The target is an AsnC family protein.

Target sequence: MKNTPWEKWEVDFLREVAATMPVEVIAEKLERTEKAVMTKATRIGAEVVSRLRGRRWTRAEVSLLDKFSAEEIAIATCRSIYSVRAMRYKLNKLNEERVGIRIN

Starting binder sequence: MEEARRLLERYARAIEEGDVEEAYRLYERLAAAVRRSAAPEEHREFFRGVAFNIWLWLRENPSDREMARRLVVLLKAAFEILLEAYEEARRQ

This is the structural model for those sequences.
């Protein structure tokens, strides 16, 4: 875990994703503790915590799922590949129920 | 949105070329242009996040040119989502 001074790109990242990315993911990407991220967010006026609870996949994110691989989506949305695969599976299952999907 | 599109193309090129430092300089300008746009805030935040996540990936994987090209296609798709939201907001 880092305890070095925050670089500009780290602050920029936090500002850009605070409203939509879970704190534990931000901390993982920056290799810092969640506490360090929360403390920094408070100091720069970013409201991270109140926006992360219970957030679902956005329509924009879902619209990309059928166009790109799980790896590409995981990178672009900063989600685990397992989270992406789970959502893809869920959507495929729903489609099977609606249209009788033909793959086993 | 014209300024953002021009910056997007330059940013995409820097990503494909693996030029991590130039990509970051262009990201800063691109993000600023998107923040200034009249697109809905949710979509502006989404696009800026996607663009930054791709740069962060590039910083860690500067020599993977095939994945860089694939991510640029995704980046452009994300931009079209932003543009569609912008056009829809204008009609209202």

Nothing here is measured: every structure and every effect on binding is a prediction.

What happens when the starting binder, the first baseline, takes E to L at position 42, L to F at 74 and A to F at 77?

Binding is predicted to be impaired. Both new rings on helix 4 reach target L64, which binder I81 no longer touches, suggesting crowding. The edits are dropped.

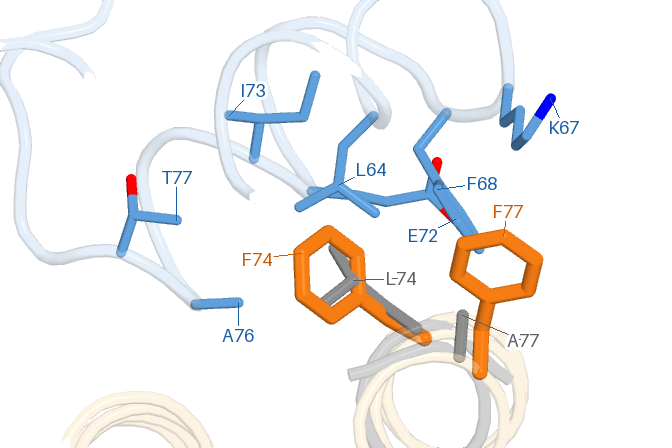
L to F at 74 and A to F at 77 near target L64 and F68, with old side chains gray, new ones orange and target residues blue. Only one of the repeated predictions is pictured each time, with dashes for its possible hydrogen bonds; the discussion ignores those that don't recur across predictions.

How do E to Q at position 28, A to G at 32 and L to Y at 82 fare?

They are predicted to improve binding and enter the baseline. On helix 2, binder Q28 gives up a salt bridge to target K8 but removes a negative charge beside target D12. Reduced repulsion may help, though no new side chain makes steady contact and none is tested alone.

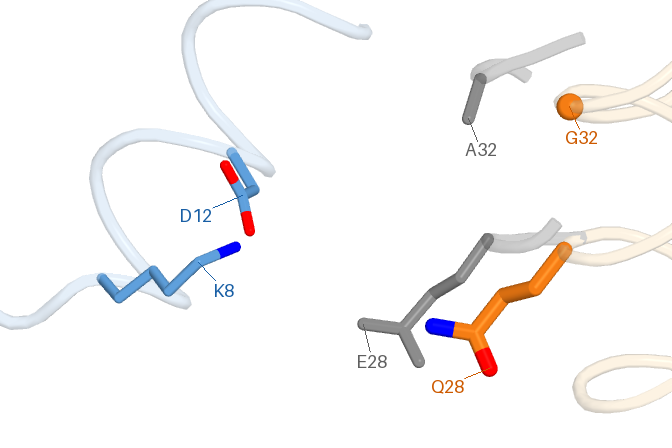
E to Q at 28 and A to G at 32, with target K8 and D12.

What follows from Y to N at position 27, R to H at 70 and L to M at 74?

Predicted binding hardly changes, so the baseline stays. Binder N27 loses a hydrogen bond to target E16, but H70 still engages target E72, and the flexible, nonpolar M74 preserves leucine's contacts.

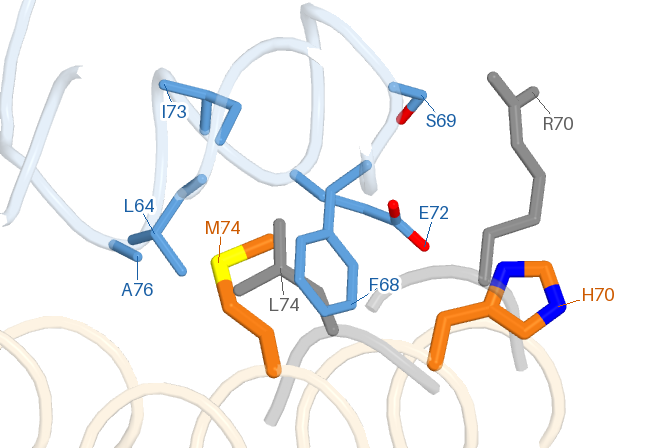
L to M at 74 and R to H at 70 near target F68 and E72.

Do R to A at position 70 and A to S at 77 alter binding?

Little difference is predicted, and neither is kept. Binder A70 forfeits a hydrogen bond to target S69 and a salt bridge to target E72, so these links appear dispensable.

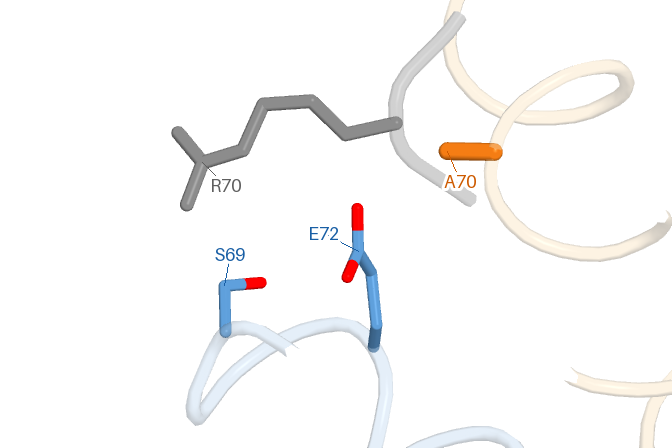
R to A at 70 beside target S69 and E72.

What about V to N at position 50 with F to V at 52?

The pair is predicted to leave binding much the same and is set aside. On helix 3, the smaller V52 retains target F13 but loses target E16 and V17, while binder N50 and I54 settle against target A76, perhaps compensating.

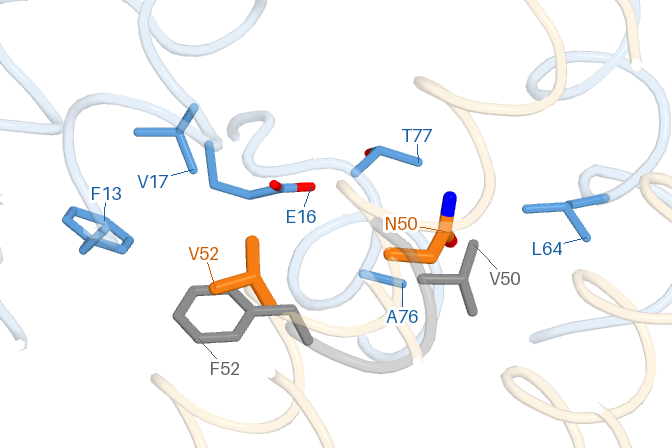
F to V at 52 and V to N at 50 near target F13 and A76.

How does the binder respond to F to N at position 46, M to G at 67 and V to A at 73?

This trial is predicted to impair binding and is discarded. Binder N46 loses the ring's contacts with target E61 and L64, G67 leaves target E71, and A73 only grazes target F68. Lost nonpolar surface is a likely cause.

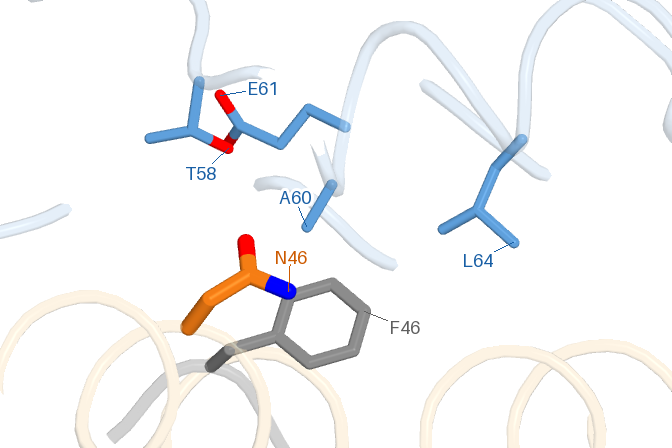
F to N at 46 near target A60, E61 and L64.

What comes of W to F at position 57 and S to G at 63?

Together they are predicted to improve binding, and both carry forward. The binder's smaller F57 rests on target I75 as tryptophan does, and its loop residue G63 makes no steady contact, so contacts leave the gain unexplained.

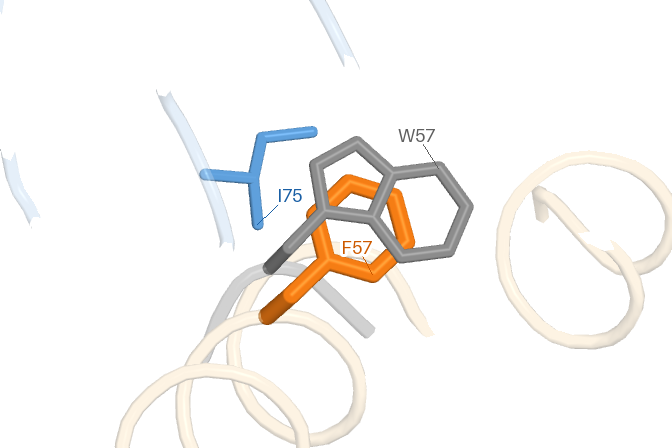
W to F at 57 beside target I75.

Where do A to V at position 33, H to E at 43 and E to R at 45 lead?

The prediction is impaired binding, so the baseline stands. Binder R45 brushes target R15, E16 and A19. Binder E42 gains a salt bridge to target R56, while binder R48 loses its hydrogen bond to the target E16 backbone. No clear cause emerges.

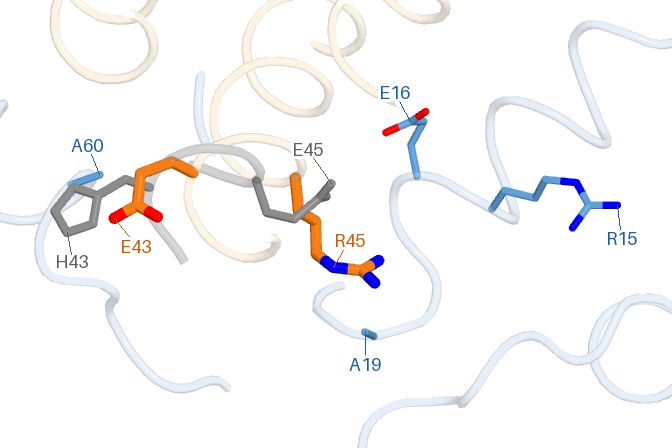
E to R at 45 and H to E at 43 near target R15, E16 and A60.

What is the effect of Y to Q at position 27, L to Y at 56 and R to K at 70?

These edits are predicted to impair binding and are dropped. Binder Y56 trades target F13 for target W9 and K29, and binder Q27 loses target E16. Leucine may fit this patch better than a bulky ring.

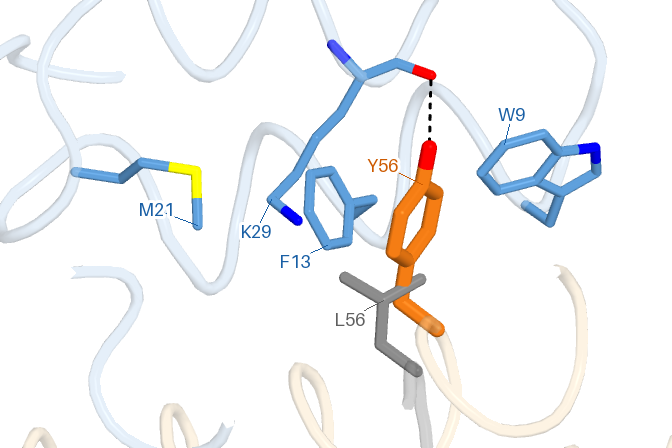
L to Y at 56 among target W9, F13 and K29.

How do H to E at position 43, E to R at 45 and V to A at 72 perform?

They are predicted to improve binding and join the baseline. Binder E42 pairs with target R56, and binder Y24 regains target W9 and D12. The edits at 43 and 45 also appear in the unfavorable trial with V33, so the difference lies in adding A72, keeping A33 or both, though neither binder residue steadily touches the target.

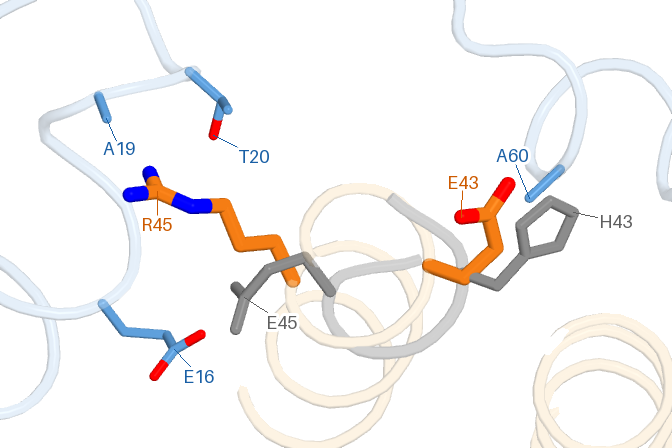
E to R at 45 and H to E at 43 near target E16, T20 and A60.

What results from N to A at position 53, V to E at 73 and E to V at 80?

Binding is predicted to stay about level, and the baseline holds. Binder A53 still touches target A76 without hydrogen bonding to its backbone, suggesting that this bond is not essential.

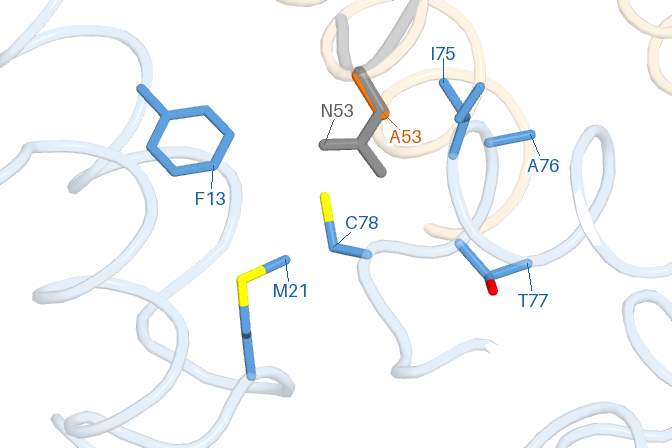
N to A at 53 beside target A76.

How about G to F at position 49 and L to K at 74?

The pair is predicted to impair binding severely and is rejected. Binder F49 reaches target V17, M21, R55 and T77, while K74 forms a salt bridge with target E72 but leaves target A76. Despite the added contacts, a ring in glycine's space or a partly buried charge may be costly.

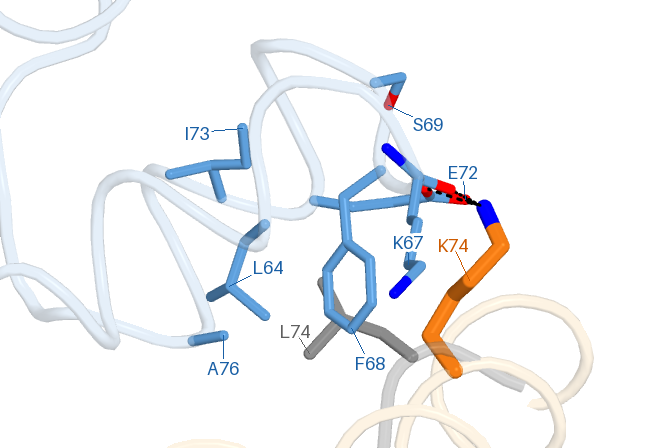
L to K at 74 near target F68, E72 and A76.

Do E to Y at position 60 and L to I at 71 make a difference?

Essentially none is predicted, and neither is adopted. Binder Y60 gains a hydrogen bond to the target K29 backbone while I71 loses target E72, possibly an even trade.

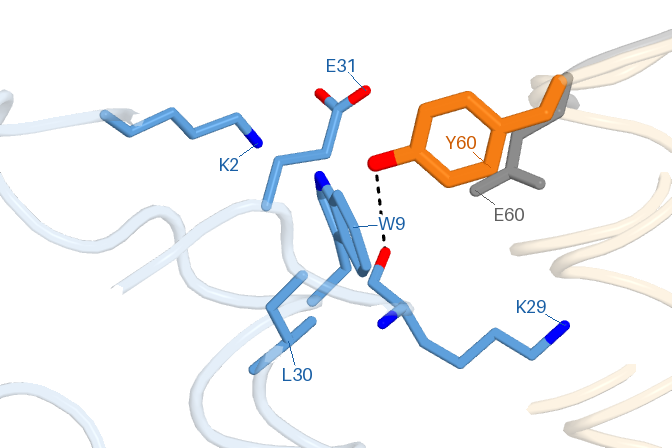
E to Y at 60 near target K29.

What do E to K at position 42, L to M at 74 and A to D at 78 do?

They are predicted to impair binding, leaving the baseline in place. Charge reversal at binder position 42 removes the salt bridge to target R56, and D78 puts an acid near nonpolar target L64 and A76. Methionine, tolerated earlier, seems a less likely cause.

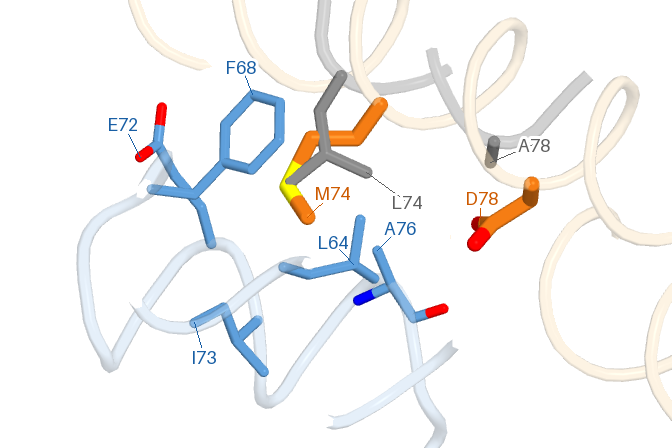
L to M at 74 and A to D at 78 near target L64, F68 and A76.

What happens with R to M at position 35, V to E at 50 and L to F at 56?

Binding is predicted to be greatly impaired, and the edits are discarded. Binder M35 cannot form arginine's salt bridge to target E16, E50 brings charge toward target L64 and A76, and binder F56 loses target W9 and F13. Any of these could contribute.

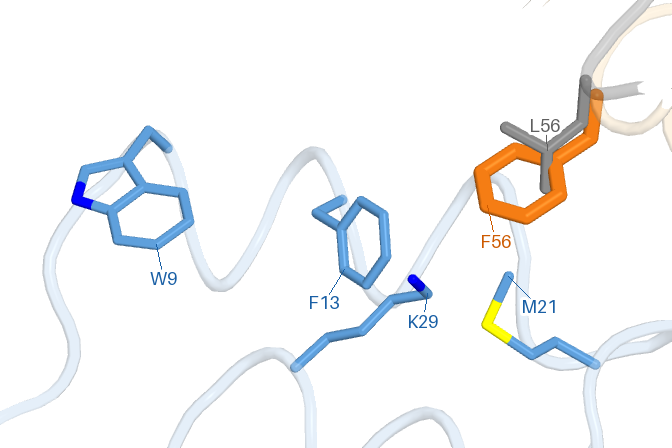
L to F at 56 with target W9, F13 and K29.

How does a trial of E to H at position 42, W to F at 55 and R to Y at 59 turn out?

It is predicted to impair binding and is not kept. Binder H42 loses target R56 and T58, while binder positions 24, 55 and 59 all release target W9, probably leaving its ring more exposed.

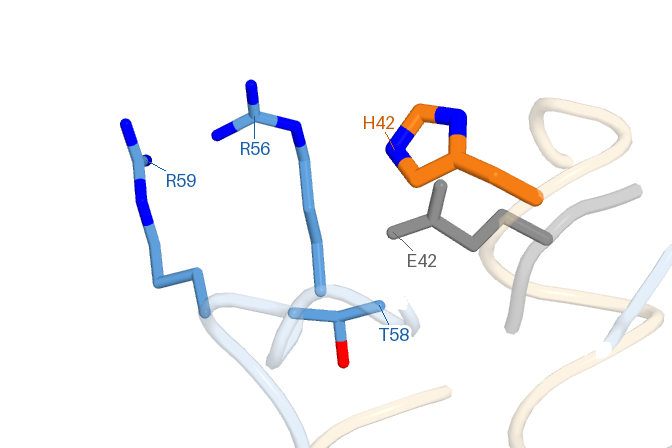
E to H at 42 near target R56 and T58.

Where do R to V at position 48, L to N at 56 and A to G at 78 take the design?

Impaired binding is predicted, so none carries forward. Binder V48 loses arginine's salt bridge to target E16, and the binder's polar N56 leaves target W9 and F13, only grazing target K29. Either loss could matter, and glycine at binder position 78 may also loosen helix 4.

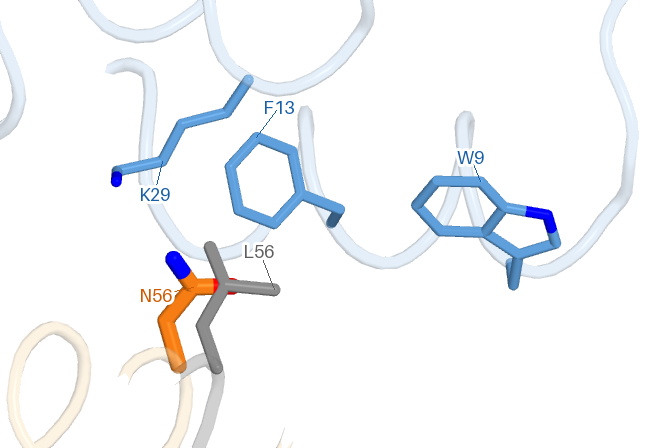
L to N at 56 near target W9, F13 and K29.

What follows from Y to R at position 24, W to E at 55 and R to E at 59?

These edits are predicted to impair binding sharply and are dropped. Each edited position loses target W9, as does binder L56, and the hydrogen bond to target D12 disappears. Acidic side chains are probably poor cover for a broad aromatic ring.

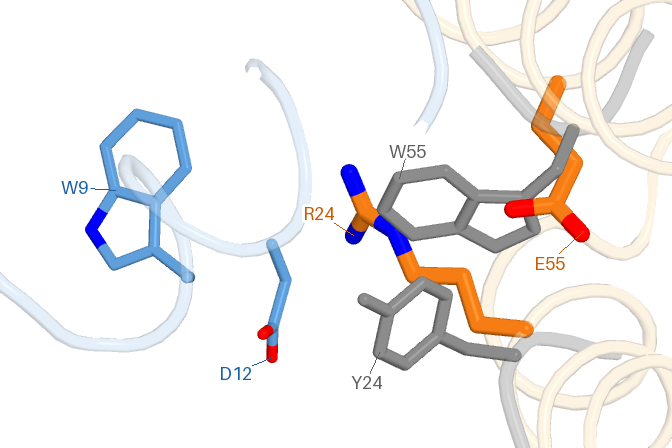
Y to R at 24 and W to E at 55 near target W9 and D12.

The best design overall is the baseline carrying Q28, G32, E43, R45, F57, G63, A72 and Y82, which is predicted to bind far better than the start.

Final binder sequence: MEEARRLLERYARAIEEGDVEEAYRLYQRLAGAVRRSAAPEEERRFFRGVAFNIWLFLRENPGDREMARRLAVLLKAAFEIYLEAYEEARRQ

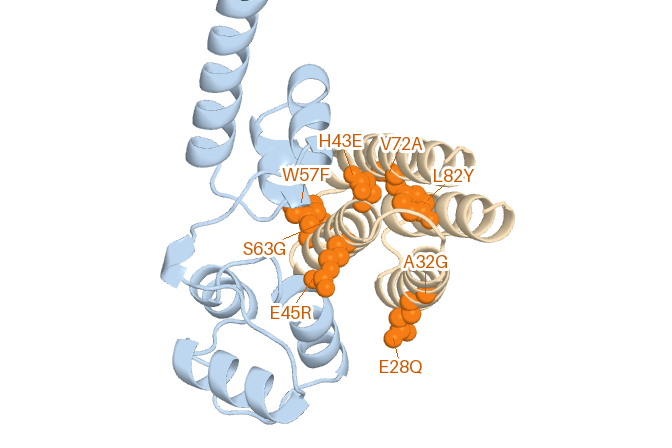
The whole final complex, with the target pale blue, the binder pale orange and the side chains that differ from the start as orange spheres.

Because the edits come in groups, each position's preference is an inference. The predictions favor covering target W9 and F13 with aromatic side chains at binder positions 24 and 55, leucine at 56 and arginine at 59. They also favor nonpolar contact along target L64, F68, I75 and A76, supplied by binder F46, F57, M67 and leucine or methionine at 74. Around these patches, they favor matched charges: binder R35 and R48 toward target E16, binder E42 toward target R56, and a neutral side chain at binder position 28 near target D12. The polar bonds at binder positions 53 and 70 appear optional.

The predictions disfavor designs that uncover target W9, break the charge pairs with target E16, add rings at binder positions 49, 56, 74 or 77, or put charge at binder positions 50, 74 or 78.